Designing a nanobody against a STAS domain

The chemical problem at this site is to cover a nonpolar surface while satisfying the charges scattered around it. The target, a STAS domain-containing protein from Geodermatophilaceae, presents acidic loops and an exposed phenylalanine beside helices bearing arginines and leucines. Any charged group that a binder buries here gives up water and needs a partner in return.

Target sequence: MTTSISTAHGAPLGGIDLVDGEDGPVLRLRGEIDTAAVAAWDAAGTSLDRAPVAVDVSGTTFLDCRGLRLLVRATEATRRTGRLPELRRPSRSVRRLVDLTGAAPLFATVA

Starting nanobody (VHH): DVQLQASGGGSVQAGGSLRLSCVASQNISPLHSWGWYRQVPGSQRERVALINLGIEYYAGSVEGRFTISRDNAKNSIYLQMNNLKPEDSAVYYCRADLERIYWGQGTQVTVSS

Folding the sequences together gives this model.
């Protein structure tokens, strides 16, 4: 059975999912990641007992400082183990955002 | 709470230009995204252009034709819309993403063939 879930405000413009990857959980971002998307992620209460080893931003059309702060927070436990979480396929604008905020050392950026 | 006042809409023939303005009632930090969405009746609002930390984001359909800019001294952003097409006809909304999303009232843009 295929299930689509719509919010009370219509179809979502973007979203954040925790998916299984080959080397551990991956935080996957899609569409527009704004305050509404971050709030929806927080409200969902997704467990990060297994902290993401990577964040995949290839599907984003918009990501700002608030979204980046979420990515840093969500991957903190991985860094505490001595591993550098991957930032996968950032667009030019995401790369500039990471540089301007000083977050580049917090990730291993992968094209 | 933040008030956003959009202006500058109007009617223009295809190929023409318009400039939208949005004034905020208080300073909006560069850390917050601020920009323009548009809506055609029966559709969801869609992003047109946003600015955050000097980084400009454009919808693919307007890239190269529209330019967003910001004047901090006037608490304002602008959207320069060049080479307008009939499909650009919509109500344009100013939007700022602070502790929550704030919307201005819309300004109608109508582009005739």
């Amino acid at each position: 059975m295929t299930t689509s879930i719509s919010t009370a405000h219509g179809a979502p413009l973007g979203g954040i999912d925790l998916v299984d990857g080959e080397d551990g959980p991956v935080l996957r971002l899609r569409g527009e990641i704004d305050t509404a998307a971050v709030a929806a992620w927080d409200a969902a209460g997704t467990s990060l007992d297994r902290a993401p080893v990577a964040v995949d931003v290839s599907g984003t059309t918009f990501l700002d400082c608030r979204g980046l702060r979420l990515l840093v927070r969500a991957t903190e436990a991985t860094r505490r183990t001595g591993r550098l979480p991957e930032l996968r396929r950032p667009s030019r604008s995401v790369r500039r955002l990471v540089d301007l905020t000083g977050a580049a050392p917090l990730f291993a950026t992968v094209a | 709470d933040v008030q956003l006042q959009a202006s500058g809409g109007g009617s223009v023939q295809a190929g023409g230009s318009l400039r939208l303005s949005c004034v905020a009632s208080q300073n909006i930090s560069p850390l917050h995204s601020w920009g323009w969405y548009r809506q055609v009746p029966g559709s969801q609002r869609e992003r047109v252009a946003l600015i955050n930390l000097g980084i400009e984001y454009y919808a693919g359909s307007v890239e190269g034709r529209f330019t967003i800019s910001r004047d901090n001294a006037k608490n304002s952003i602008y959207l320069q819309m060049n080479n307008l097409k009939p499909e650009d006809s919509a109500v344009y909304y100013c939007r700022a993403d602070l502790e929550r999303i704030y919307w201005g009232q819309g300004t109608q843009v109508t582009v005739s063939s």

Residues are numbered sequentially along each chain, without an antibody numbering scheme. Nothing here is measured: every structure and every effect on binding is a computed prediction.

In the starting complex, the binder's framework residues Y37 and R47 meet the target's E32. CDR1 lies near the target's C65 and R66, CDR2 spans F62 and the helix carrying R96, L97 and L100, and CDR3 faces D34, T35 and R66. Mutations are always in the binder. Each variant is made from, and compared with, the best design so far, called the reference.

Variant 1. The D97N mutation is predicted to compromise affinity for the target. In CDR3, D97 hydrogen bonds to the side chain and backbone of the target's T35 and forms a salt bridge with R66, although it also lies near the acidic D34 and D64. Asparagine keeps the shape and drops the charge, and no reliable binding pose emerges. In this version of the loop, the carboxylate apparently earns more than the nearby repulsion costs. The starting design remains the reference.

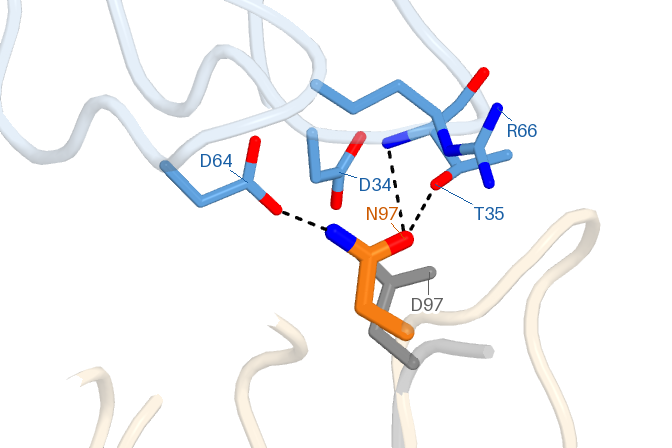
D97N beside the target's D34, T35, D64 and R66, with the old side chain gray, the new one orange and target residues blue. These views use one predicted model apiece and draw its polar contacts as dashes; the description keeps to bonds found in a majority of the models.

Variant 2. Swap in E99R and the binder is expected to bind much like the reference. Either side chain at this CDR3 position only grazes the target's T35 and R66, which probably explains why a full charge reversal matters so little. The mutation is not kept.

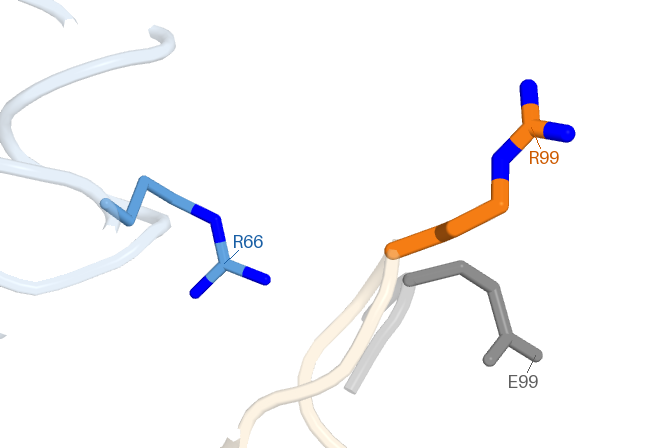
E99R near the target's R66.

Variant 3. The complex between the target and the L50P/I55L/D97E variant is modelled as about as tight as the reference. In CDR2, proline still rests on the target's F62, and leucine still covers R96, L97 and L100. Glutamate retains the charge and the hydrogen bonds to T35, but gives up the R66 salt bridge. The binder's Y37 also loses its bond to the target's E32, and Y57 leaves S93. Broadly similar chemistry seems tolerated, though gains and losses could be cancelling. None is adopted.

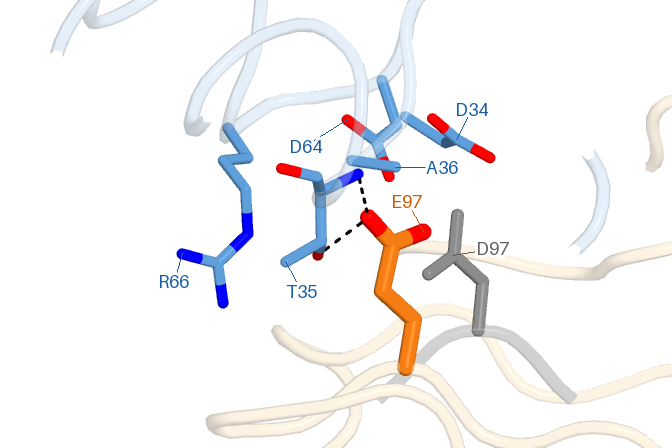
D97E among the target's D34, T35, A36, D64 and R66.

Variant 4. The S33I/D97Q/L98Q mutations severely compromise predicted affinity. In the reference, S33 of CDR1 lies at the edge of contact with the target's F62 and D64, D97 engages T35 and R66, and the backbone of L98 bonds to R66. The variant has no dependable pose. It removes the same charge as variant 1, but the damage cannot be assigned to any one mutation, and all are discarded.

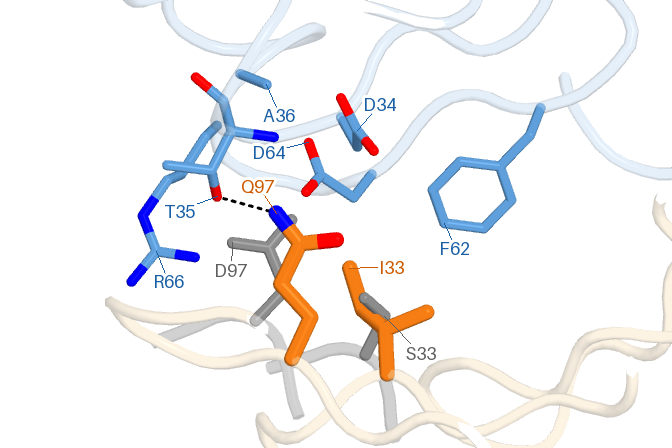
D97Q and S33I with the target's D34, T35, F62, D64 and R66.

Variant 5. Swap in S33T and the design ends up a stronger binder in the prediction. Where serine hardly reaches the target, threonine packs against F62 and hydrogen bonds to D64. Its methyl group suits the aromatic ring and its hydroxyl suits the carboxylate, so one small residue plausibly serves both neighbours. This variant becomes the reference.

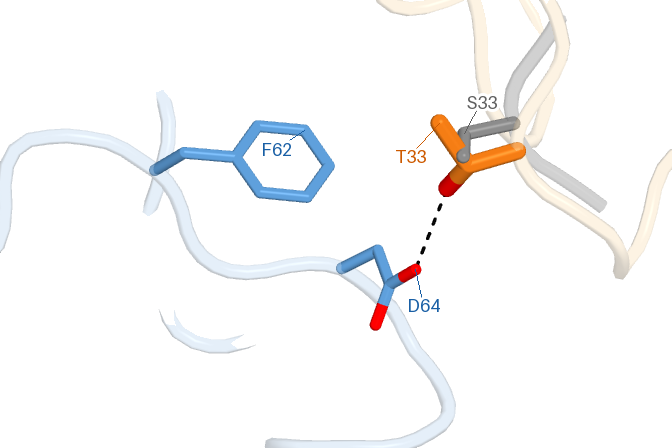
S33T next to the target's F62 and D64.

Variant 6. The complex with the I101T variant is computed to be less tight than the reference. I101, late in CDR3, only brushes the target's D34 and A36, and threonine makes no lasting contact at all. So light a contact hardly explains the loss; the larger nonpolar side chain may also help support the loop. I101 stays.

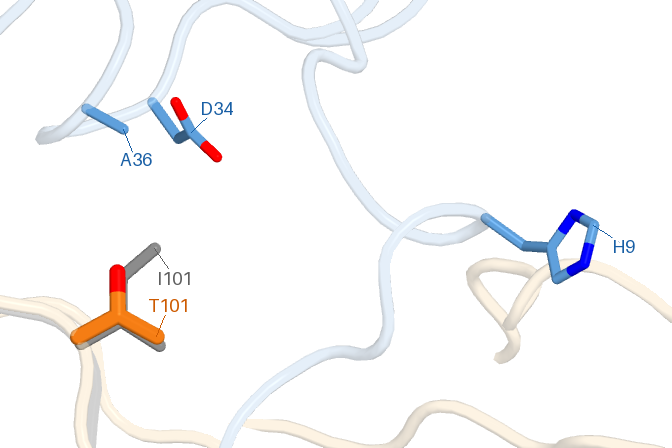
I101T near the target's H9, D34 and A36.

Variant 7. The D97Y mutation sharply reduces predicted affinity. In the current reference, D97 still bonds to the target's T35, though without the R66 salt bridge. With tyrosine, no trustworthy pose is found. A large ring probably fits poorly in the polar space between the target's D34, T35 and D64. D97 is retained.

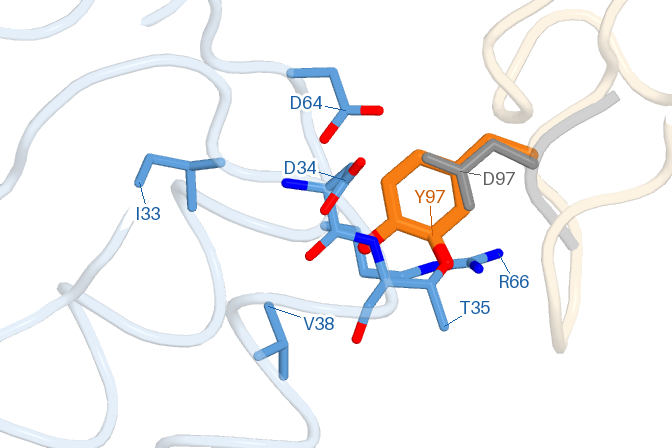
D97Y among the target's D34, T35, D64 and R66.

Variant 8. Swap in Y57N and the binder is predicted to match the reference. In CDR2, Y57 lies against the target's F62 and S93 and hydrogen bonds to the backbone of L63. Asparagine keeps the F62 contact and bonds to the backbone of T61 instead, while the binder's Y37 settles against the target's E32. One backbone partner seems to substitute for another, making the ring dispensable. With no gain, the reference is unchanged.

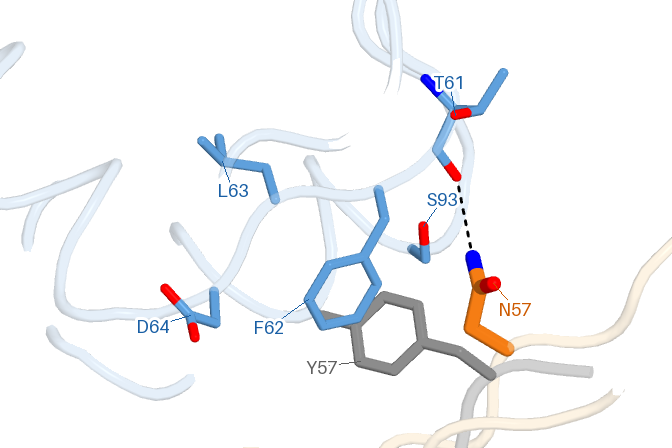
Y57N beside the target's T61, F62, L63, D64 and S93.

Variant 9. The complex with the Y57G variant is expected to be far weaker than the reference. Glycine has no side chain to lay on the target's F62 or to reach its backbone, and the pose becomes uncertain. Set beside variant 8, this suggests that the position can shrink but still needs a side chain. Glycine's flexibility may contribute too. It is rejected.

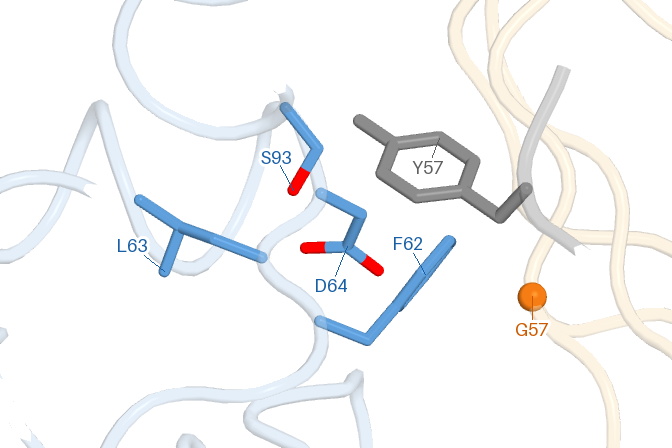
Y57G with the target's F62, L63, D64 and S93.

Variant 10. The L53T/I55R/Y57I mutations greatly compromise modelled affinity. The binder shifts on the target. T53 bonds to R96 where leucine packed on C65, R55 abandons the R96, L97 and L100 patch for T61 and F62, and I57 lies on E32 and F62 without the bond to L63. The binder's N52 loses the target's D64 and C65, and R47 replaces R95 as the partner of the target's D34. Putting polar groups on the nonpolar face of CDR2 is a plausible cause, although no mutation is isolated. All are dropped.

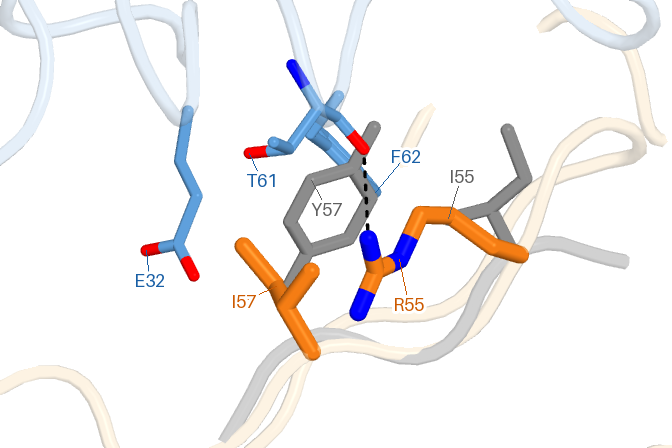
Y57I and I55R near the target's E32, T61 and F62, with the old binder laid onto the new pose.

Variant 11. Swap in I101L and predicted binding stays level with the reference. Leucine packs against the target's D34, which isoleucine only skims. Together with variant 6, this suggests that nonpolar bulk matters more here than the exact branching. The reference keeps I101.

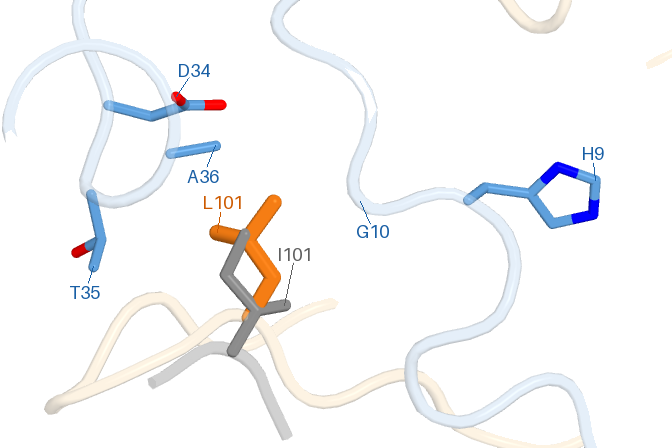
I101L near the target's H9, G10, D34, T35 and A36.

Variant 12. The complex with the T33H/N52H/Y57F variant is predicted to be less tight than the reference. H33 preserves threonine's contacts with the target's F62 and D64, and H52 preserves asparagine's packing on D64 and bond to the C65 backbone. F57 stays on F62 and S93 but lacks the hydroxyl that bonds to L63. Elsewhere, the binder's Y37 gains the target's L13, and D97 regains R66. The lost bond or crowding by the histidines might be responsible, but the contacts give no clear answer. The set is not kept.

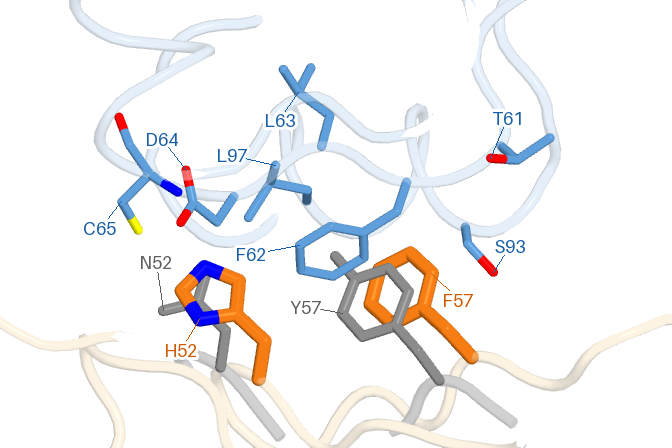
Y57F and N52H with the target's F62, L63, D64, C65 and S93.

Variant 13. The Y57N/D97S/L98A mutations cause a large drop in computed affinity. N57 behaves as in variant 8. S97 keeps the hydrogen bonds to the target's T35, while A98 holds its backbone bond to T35 but loses the one to R66. The binder's N52 also lets go of the target's C65 backbone. Since Y57N alone is neutral, suspicion falls on the CDR3 pair, which trims the loop and loosens its hold on R66. The reference stands.

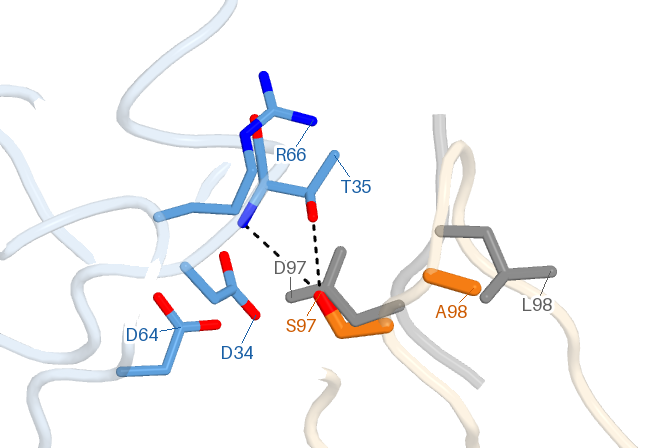
D97S and L98A beside the target's D34, T35, D64 and R66.

Variant 14. Swap in R100V and the binder is modelled as about equal to the reference. This CDR3 arginine scarcely meets the target's T35, and valine has no persistent contact. The position seems to contribute little to the interface, and the mutation is left behind.

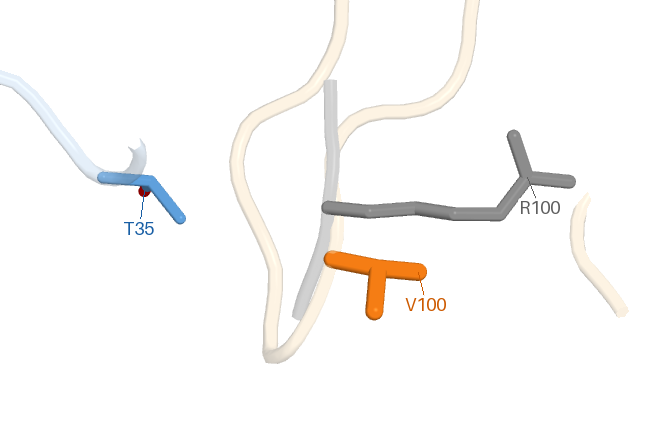
R100V near the target's T35.

Variant 15. The complex with the R95P variant is expected to be less tight than the reference. R95, at the base of CDR3, forms a salt bridge with the target's D34, which proline cannot replace. The binder's D97 recovers its bridge to R66, evidently without making up the difference. The lost ion pair is a likely cause, though proline may also distort the backbone. R95 stays.

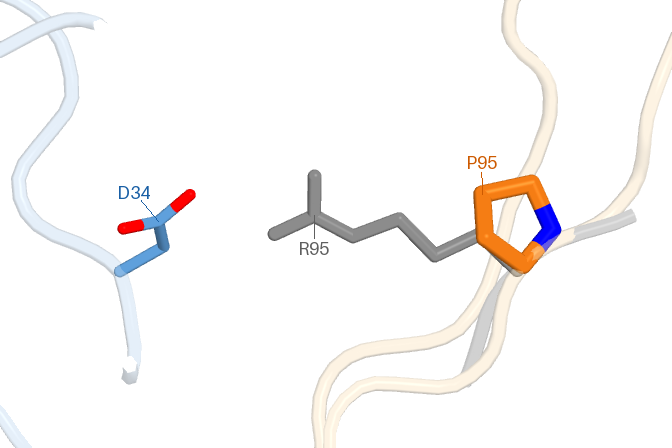
R95P opposite the target's D34.

Variant 16. The N52R/G54W/Y57V mutations heavily compromise predicted affinity. In the reference, N52 fits against the target's D64 and C65, G54 just reaches R96, and Y57 covers F62 and bonds to L63. The variant yields no convincing pose. Adding so much bulk to CDR2 while removing a hydrogen-bonding side chain may spoil the fit, but the effects cannot be separated. None is carried forward.

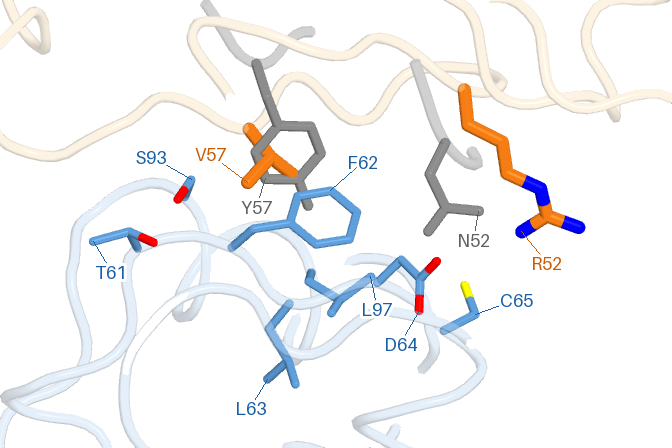
Y57V and N52R with the target's F62, L63, D64, C65 and S93.

Variant 17. Swap in Y57N/D97S/L98Y and the design is predicted to be a much stronger binder. Leucine at 98 bonds to the target through its backbone; tyrosine keeps the backbone bond to T35, packs on C65 and R66, and hydrogen bonds to R69. S97 withdraws to light contact, removing a negative charge near the target's D34 and D64, and N57 again meets T61 and F62. The binder's E99 now forms salt bridges with R66 and R69, and T33 packs on D64. Variant 13 differs only in having alanine at 98, so tyrosine is decisive in this background, probably by giving CDR3 a new anchor on the helix. Whether D97S itself helps is unresolved. The whole set enters the new reference.

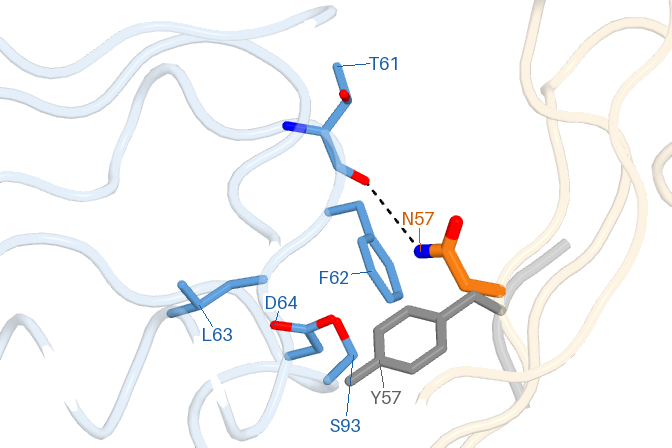
Y57N with the target's T61, F62, L63, D64 and S93.

Variant 18. The complex with the L31F/T33I/Y98L variant is computed to be far less tight than the reference, and no reliable pose is obtained. Phenylalanine enlarges the CDR1 residue resting on the target's C65, isoleucine lacks the hydroxyl that bonds to D64, and leucine removes the ring that reaches R66 and R69. The result agrees with variants 5 and 17, without showing which change costs most. These mutations are rejected.

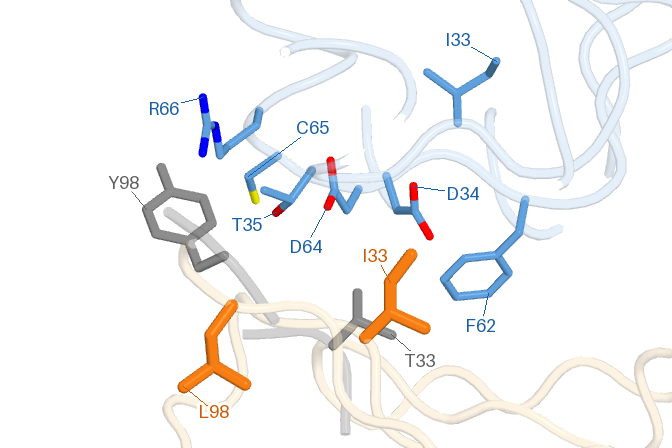
T33I and Y98L among the target's T35, F62, D64, C65 and R66.

The best design overall is variant 17, which carries S33T/Y57N/D97S/L98Y. Its interface is modelled with confidence, and its predicted binding is far better than that of the starting nanobody.

Final sequence: DVQLQASGGGSVQAGGSLRLSCVASQNISPLHTWGWYRQVPGSQRERVALINLGIENYAGSVEGRFTISRDNAKNSIYLQMNNLKPEDSAVYYCRASYERIYWGQGTQVTVSS

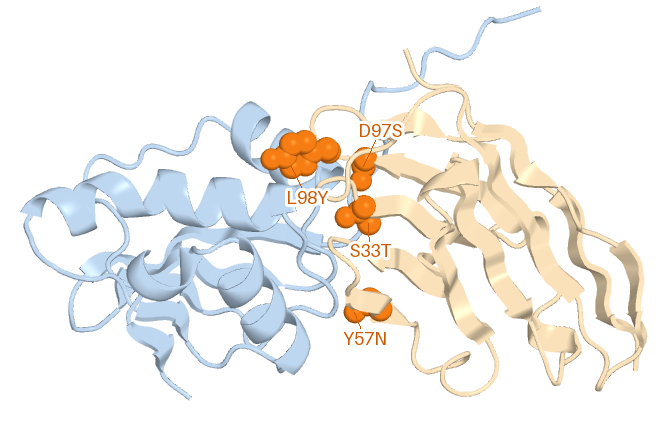
The whole final complex, with the target pale blue, the binder pale orange and the side chains that differ from the start shown as orange spheres.

What does this target want from a binder? The predictions favor tyrosine at binder position 98, lying on the target's C65 and R66 and reaching R69, with E99 pairing with both arginines once the loop is arranged this way. They favor threonine at 33 to serve both F62 and D64, arginine at 95 opposite D34, and a sizeable aliphatic residue at 101. Position 57 does best with a side chain that touches F62 and bonds to the neighbouring backbone, as tyrosine and asparagine both do. Position 97 depends on context: an acid is preferred alongside L98, while serine is accommodated alongside Y98.

The final model also keeps the binder's L31, L50, L53 and I55 on the patch formed by the target's F62, C65, L97 and L100, with N52 against D64 and C65, and Y37 and R47 on E32, although none of these is tested alone. The predictions argue against glycine at 57, proline at 95, threonine at 101 and tyrosine at 97. More tentatively, since the evidence comes from combined mutations, they also disfavor crowding CDR2 or making its nonpolar face polar.